User: The target is a polyketide cyclase from Pseudomonadota.

Target sequence: MKTVHVEARTLAPAAEIWRLWLDVENSPQWDTDVEWSRMNGPFSVGHRGEFKLKNGPRLSFVLDEVREQQSYANTVRFFPGFHVRFTHEIRRGSGKGIVVQHGAQFSGPLAPILGLVLRKKIHAALSLAMKNMVALAERRPQPAASQAA

Starting minibinder: DEEEDSEEDTEEEKAAKKLVVDLLEAAKRLAAEVADKLSPEERAAAYQSIYIGSYLVPVMMDDDEKRRLRRQ

A model of the two together, with the target as the first chain:
């Protein structure tokens, strides 16, 4: 097992999902395993951030992909031999709305073993965070512009 | 209490969990045995890795949370 991912379909605008992702300091509102989170610079490739897990370690990450309103990814080095790249992607659905995907890619010499051990917990954590985030995004009013005069 | 078991672990998953626990315990024993031979920086790095690993092990040890399902 090298990756874990979850998806959700939503009528929320891509821009609203993007806004929630960029609001790193408020990400604990939907990513409830996180006590606090911050960027140490701009939200762009090569810049770092930090976060504290509830009852857990303080970790740092680096952004290695940022495509406005499309995707971003950040890599966390838990310890030598085990890294997790967290992926975030928006794509068009086949019908109305968009599909939002969150994922975790395990890498390093311990990734095959730790991937097997962690997959269920990571899948559950990603699922809960996705559910919460989409719920926040959908609380925004949809534009009412479809009413032609 | 509010958490319910999801899926039973496969034999492969059980073996991997045991291996990771064994590796963590071996790392703890080794760090203790060589602590006086490590530089302060090396000790700090070892302790940080063990701390992070110990945090991950409770996440992996879902069985304790599943046992919150006492009688029905």
């Amino acid at each position: 097992m090298k990756t874990v991912h979850v998806e959700a379909r939503t009528l929320a605008p891509a821009a609203e999902i993007w806004r929630l992702w960029l609001d790193v300091e408020n990400s604990p509102q939907w990513d409830t395993d996180v006590e606090w989170s911050r960027m140490n610079g701009p939200f762009s490739v090569g810049h770092r951030g930090e976060f504290k897990l509830k009852n857990g370690p303080r970790l740092s990450f680096v952004l290695d992909e940022v495509r406005e309103q499309q995707s971003y990814a950040n890599t966390v080095r838990f310890f030598p031999g085990f890294h997790v790249r967290f992926t975030h992607e928006i794509r068009r659905g086949s019908g109305k709305g968009i599909v939002v995907q969150h994922g975790a890619q395990f890498s390093g010499p311990l990734a095959p073993i730790l991937g097997l051990v962690l997959r269920k917990k990571i899948h559950a954590a990603l699922s809960l965070a996705m559910k919460n985030m989409v719920a926040l995004a959908e609380r925004r009013p949809q534009p009412a512009a479809s009413q032609a005069a | 209490d509010e958490e319910e078991d999801s899926e039973e672990d496969t034999e492969e998953e059980k073996a991997a969990k045991k291996l990771v626990v064994d590796l963590l315990e071996a790392a703890k024993r080794l760090a203790a045995e060589v602590a006086d031979k490590l530089s302060p920086e090396e000790r700090a790095a070892a302790y940080q890795s063990i701390y992070i690993g110990s945090y991950l092990v409770p996440v992996m040890m879902d069985d304790d949370e599943k046992r919150r399902l006492r009688r029905q």

All structures and binding effects here come from computation, not measurement.

The first candidate makes D22R and I52V in the binder. D22 has no lasting target contact, while I52 rests on the target's P57, L59, F78 and F79. What happens?

Model: The predicted effect is positive, so both mutations enter the running best. V52 keeps those partners except L59, and R22 stays free. The binder's Q48 gains a hydrogen bond to the backbone of target R58. A smaller side chain may let helix 2 settle closer, though neither mutation is isolated.

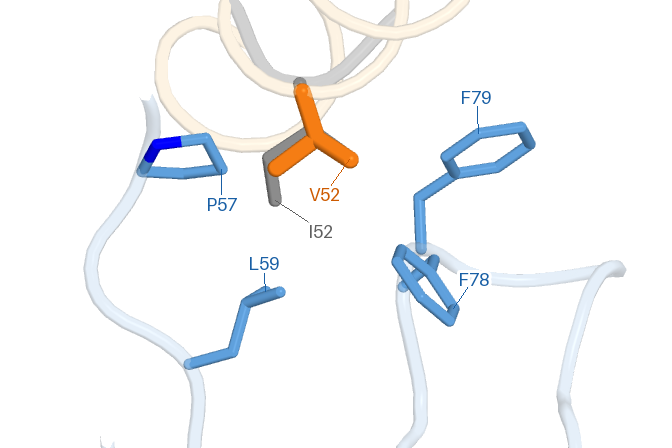
Binder I52V, old side chain gray and new orange, with target P57, L59, F78 and F79 in blue. Only one of the repeated predictions is pictured each time, with dashes for its possible hydrogen bonds; the text counts only contacts that most of the models share.

User: What about L19F, Y51L and Y55K? L19 touches target I113. Both tyrosines lie against target G56 and P57, with Y51 hydrogen-bonding to the G56 backbone and Y55 also reaching target L53 and N55.

Model: Here the predicted effect is strongly negative. No reliable binding arrangement emerges, perhaps because this stretch of target suits flat aromatic rings.

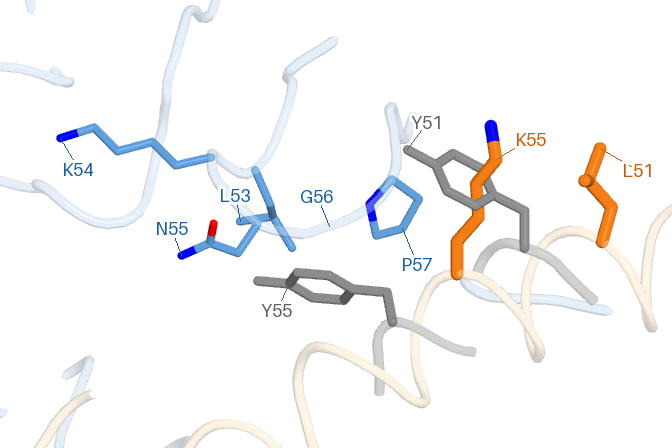
Binder Y55K and Y51L beside target L53, N55, G56 and P57.

User: And Y51H and Y55E at those same tyrosines, plus K17I, where the lysine leans on target V117?

Model: These also have a strongly negative predicted effect. The binder cannot be placed with confidence, and losing the tyrosines is again a plausible cause.

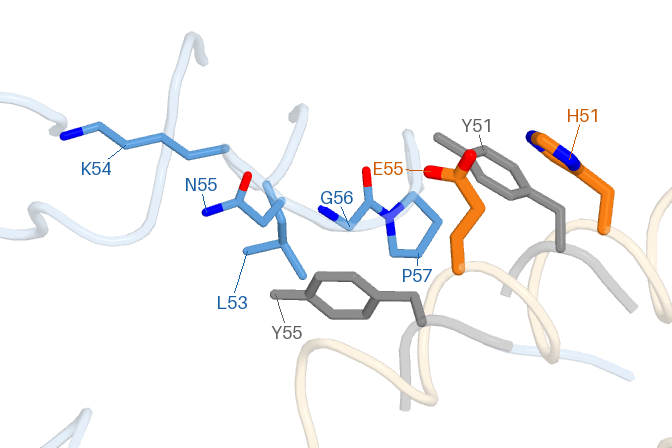
Binder Y55E and Y51H near target L53, N55, G56 and P57.

User: Consider D9Q, A16L, V20W and L56Y. D9 forms a salt bridge with target K120, and A16 grazes target I113, L116 and V117. V20 meets target L114, and L56 target F82.

Model: The predicted effect is large and negative, with no dependable complex. Three larger side chains may crowd the interface, while a favorable charge disappears.

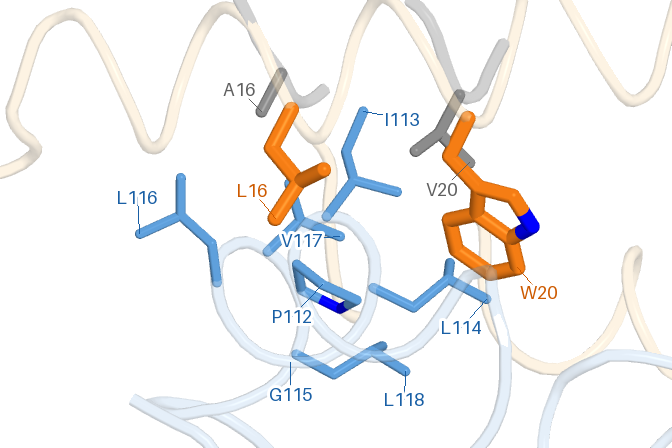
Binder V20W and A16L, overlaid on the earlier pose, with target I113, L114, L116 and V117.

User: What of D5Q, D9Q and A16R? D5 brushes target K120, and D9 and A16 sit as just described.

Model: Again the predicted effect is sharply negative and the placement uncertain. Removing two acids and adding arginine may be unfavorable near the target's positively charged R119 and K120.

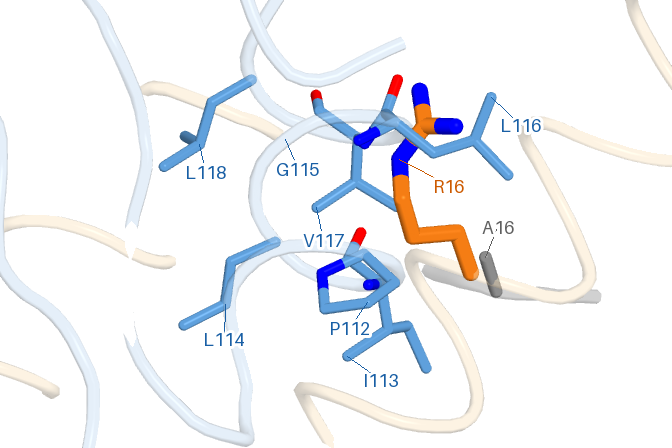
Binder A16R, overlaid on the earlier pose, with target I113, L116 and V117.

User: How about V20F, D62S and D64E? V20 contacts target L114, and neither aspartate has a stable partner.

Model: A positive predicted effect makes this the running best. F20 reaches target F79 as well as L114, plausibly filling a hydrophobic gap. S62 and E64 stay unengaged, while the binder's D63 gains a salt bridge to target K121.

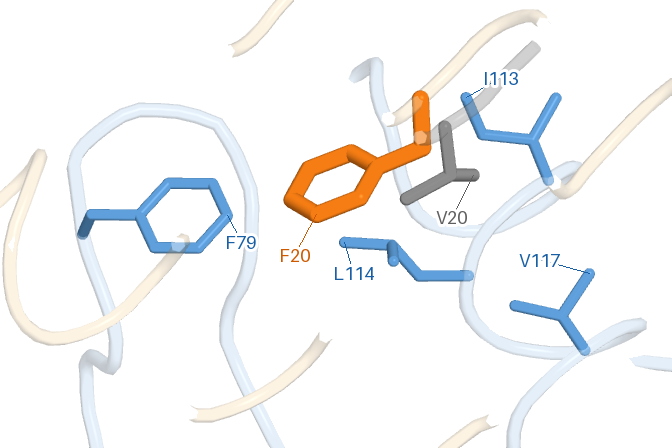
Binder V20F with target F79, I113, L114 and V117.

User: Take D5E, A16G and F20V. D5 is now free, A16 rests on target I113, and F20 spans target F79 and L114.

Model: The predicted effect is negative. E5 stays free, G16 only skims the target, and V20 loses target F79. Thinner hydrophobic packing is a likely reason.

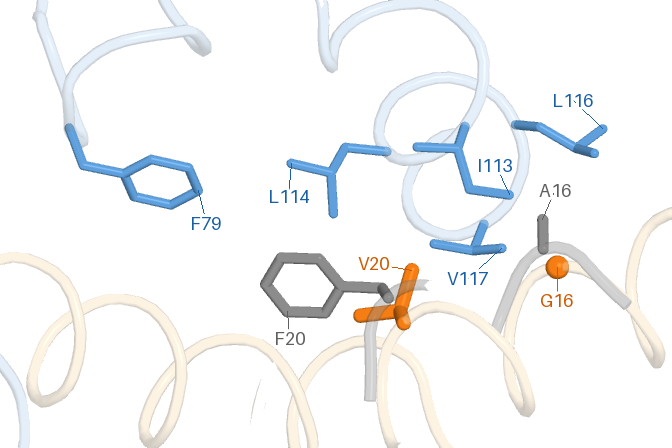
Binder F20V and A16G with target F79, I113, L114 and V117.

User: What about Q48E, V59Y and D63Y? Q48 bonds to target R58's backbone, V59 grazes target L118 and K121, and D63 pairs with that lysine.

Model: Together their predicted effect is negative. Y59 packs against target L118 and K121 and bonds to the latter's backbone, but this apparently fails to offset the lost hydrogen bond at binder position 48 and salt bridge at 63.

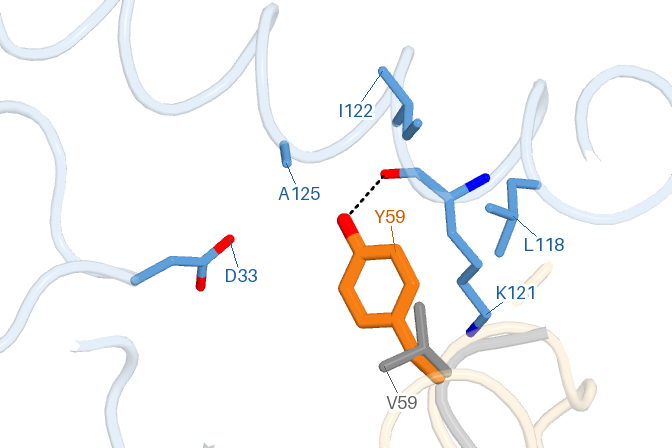
Binder V59Y beside target L118, K121 and I122.

User: And E13M, G53V, M61N and K66E? E13 touches target L116 and forms salt bridges with target R119 and K120. G53 skims target F79, M61 makes a backbone hydrogen bond with target K121, and K66 lies near that like charge.

Model: The predicted effect is heavily negative. M13 meets target L116 and V117, and V53 meets target F79, but N61 and E66 have no partners. Losing both salt bridges and the hydrogen bond probably outweighs the added packing and relieved repulsion.

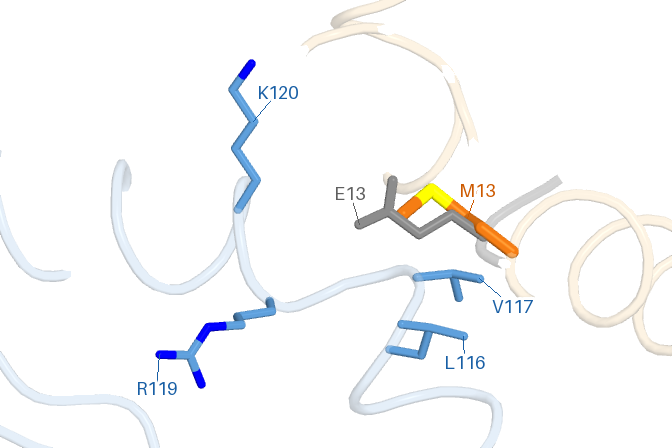
Binder E13M with target L116, V117, R119 and K120.

User: Consider E3D, E7L, A16G and Q48H. E3 is free, E7 brushes target K120, A16 contacts target I113, and Q48 bonds to target R58's backbone.

Model: This candidate's predicted effect is positive, and all four mutations carry forward. H48 keeps the hydrogen bond, G16 makes only glancing contact, and D3 and L7 are unengaged. The binder's M60 gains packing on target L118, while its D63 loses the salt bridge. These contacts do not clearly explain the gain.

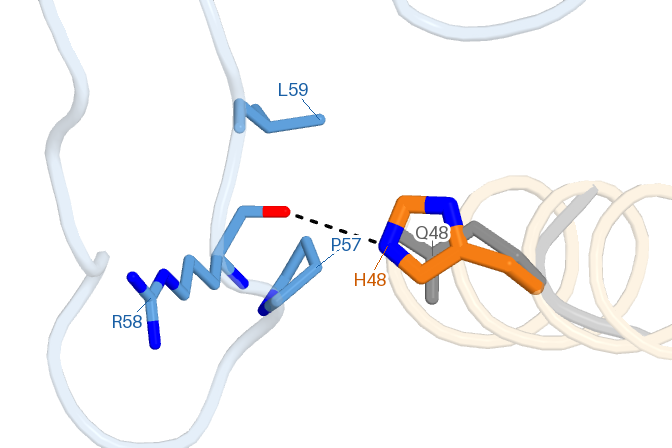
Binder Q48H beside target P57, R58 and L59.

User: What of D5E and R29K? D5 grazes target K120, and R29 has no regular partner.

Model: The predicted effect is about neutral, so the running best stands. Both swaps preserve charge, and neither new residue engages the target.

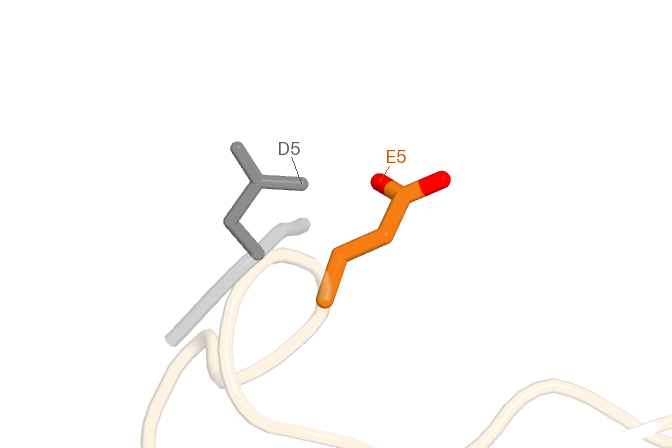
Binder D5E, the old binder overlaid on the new pose, with no target residue close enough to draw.

User: Suppose D5E comes with F20V instead, replacing the ring against target F79 and L114?

Model: Then the predicted effect is negative. V20 touches target I113 and L114 but misses F79. Since D5E was just tolerated, the missing ring is the likelier cause.

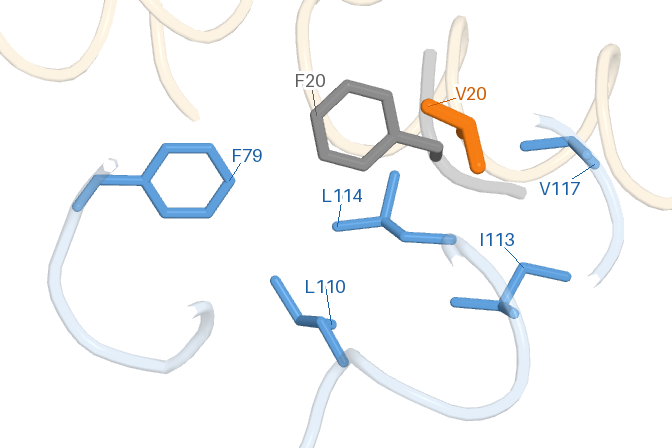
Binder F20V with target F79, I113 and L114.

User: And D5E with E12I and L56Y? E12 rests on target L116, and L56 nestles among target F78, F82 and L118.

Model: A strongly negative effect is predicted, without a trustworthy pose. Both candidates containing L56Y fare badly, suggesting this hydrophobic patch dislikes a larger, hydroxyl-bearing ring, though neither isolates it.

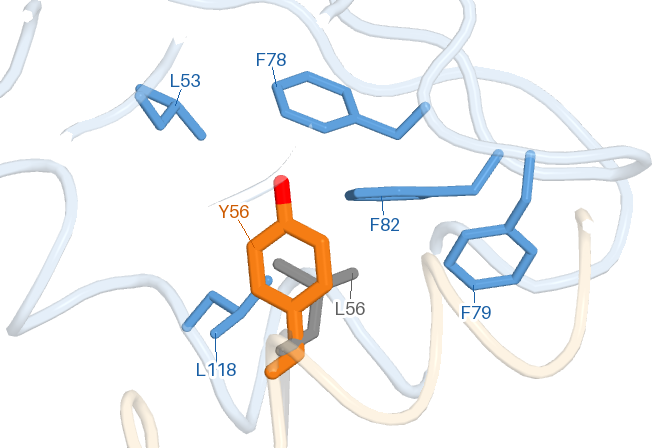
Binder L56Y among target F78, F82 and L118.

User: How about D5E, S6G and P58G? Only D5 touches the target, lightly at K120.

Model: The predicted effect is positive, and all three join the running best. None of the new residues holds a target contact, but the binder's V59 gains packing on target L118 and a backbone hydrogen bond with target K121. Removing proline may let helix 2 adjust, though the cause is unresolved.

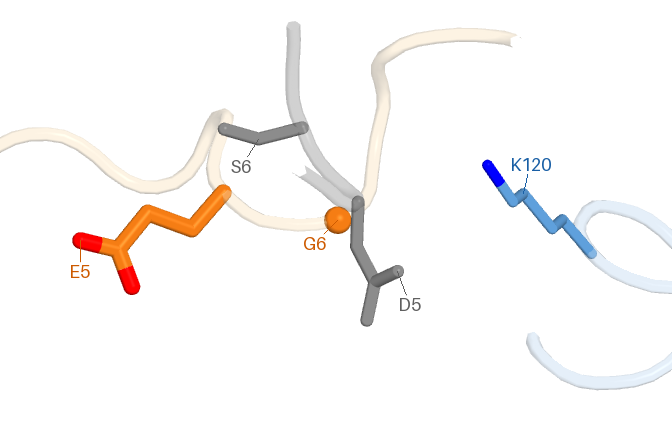
Binder S6G and D5E with target K120.

User: Take E12G, E13L, F20L and S49V. E12 skims target L116, E13 pairs with target R119 and K120, F20 spans target F79 and L114, and S49 brushes target F79 and P80.

Model: Their predicted effect is strongly negative. G12 is free, L13 meets target L116 and V117, and V49 packs against target F79, which L20 no longer reaches. Again, new hydrophobic contact seems unable to replace the salt bridges, and losing the ring may add to the cost.

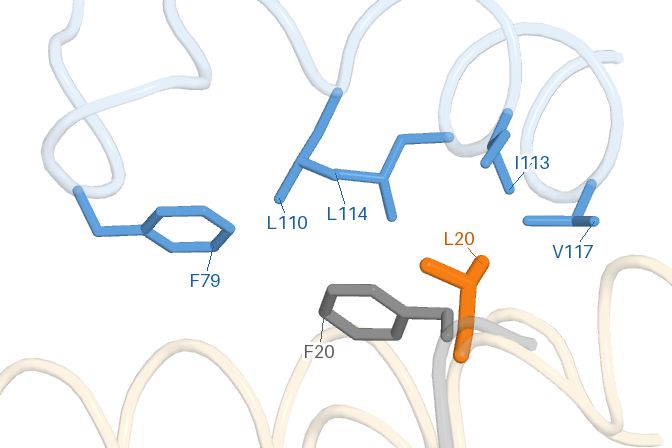
Binder F20L with target F79, I113, L114 and V117.

User: What about L23F, Y51M, V52I and V59D? L23 grazes target L110, and Y51 holds target G56 and P57. V52 contacts target P57, L59, F78 and F79, while V59 engages target L118 and K121.

Model: The predicted effect is negative by a wide margin. F23 packs against target L110 and I52 keeps valine's partners, but M51 loses the hydrogen bond and D59 disengages. Those two losses probably dominate.

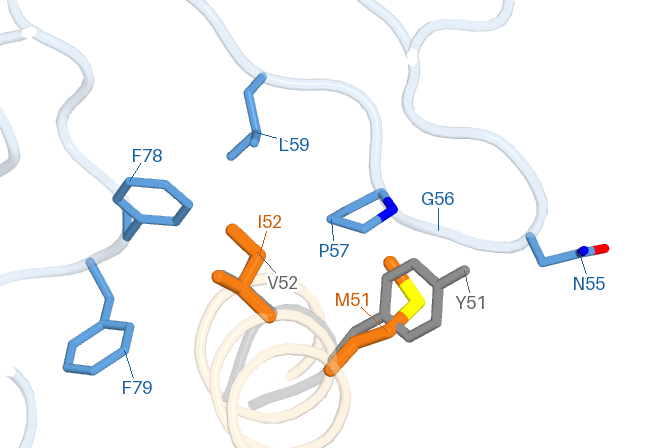
Binder V52I and Y51M with target G56, P57, L59, F78 and F79.

User: Which design is best overall, and what does this target want?

Model: The best carries E3D, D5E, S6G, E7L, A16G, V20F, D22R, Q48H, I52V, P58G, D62S and D64E, with a strongly positive predicted effect over the start and a confidently modelled interface.

Final sequence: DEDEEGLEDTEEEKAGKKLFVRLLEAAKRLAAEVADKLSPEERAAAYHSIYVGSYLVGVMMSDEEKRRLRRQ

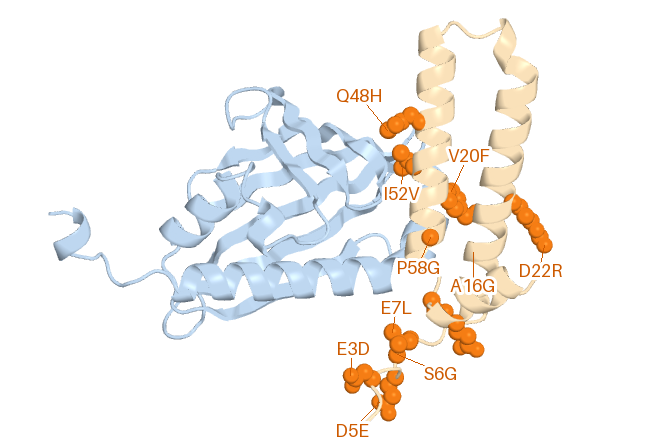
The whole final complex, target pale blue and binder pale orange, with side chains that differ from the start as orange spheres.

On binder helix 1, the predictions favor an acid at 13 facing target R119 and K120, and phenylalanine at 20 spanning target F79 and L114. Alongside, the binder's K17 and L19 cover target V117 and I113.

On helix 2, they favor tyrosines at 51 and 55 against the target's L53 to P57 stretch, and histidine or glutamine at 48 to bond with target R58's backbone. Nonaromatic hydrophobic residues at binder positions 52, 56, 59 and 60 cover the surface around target F78, F79, F82 and L118.

Judging from mutations made in groups, the predictions disfavor replacing the binder's tyrosines, making 13 hydrophobic, shrinking 20, putting bulky residues at 16 or tyrosine at 56, and placing acids at 48 or 59.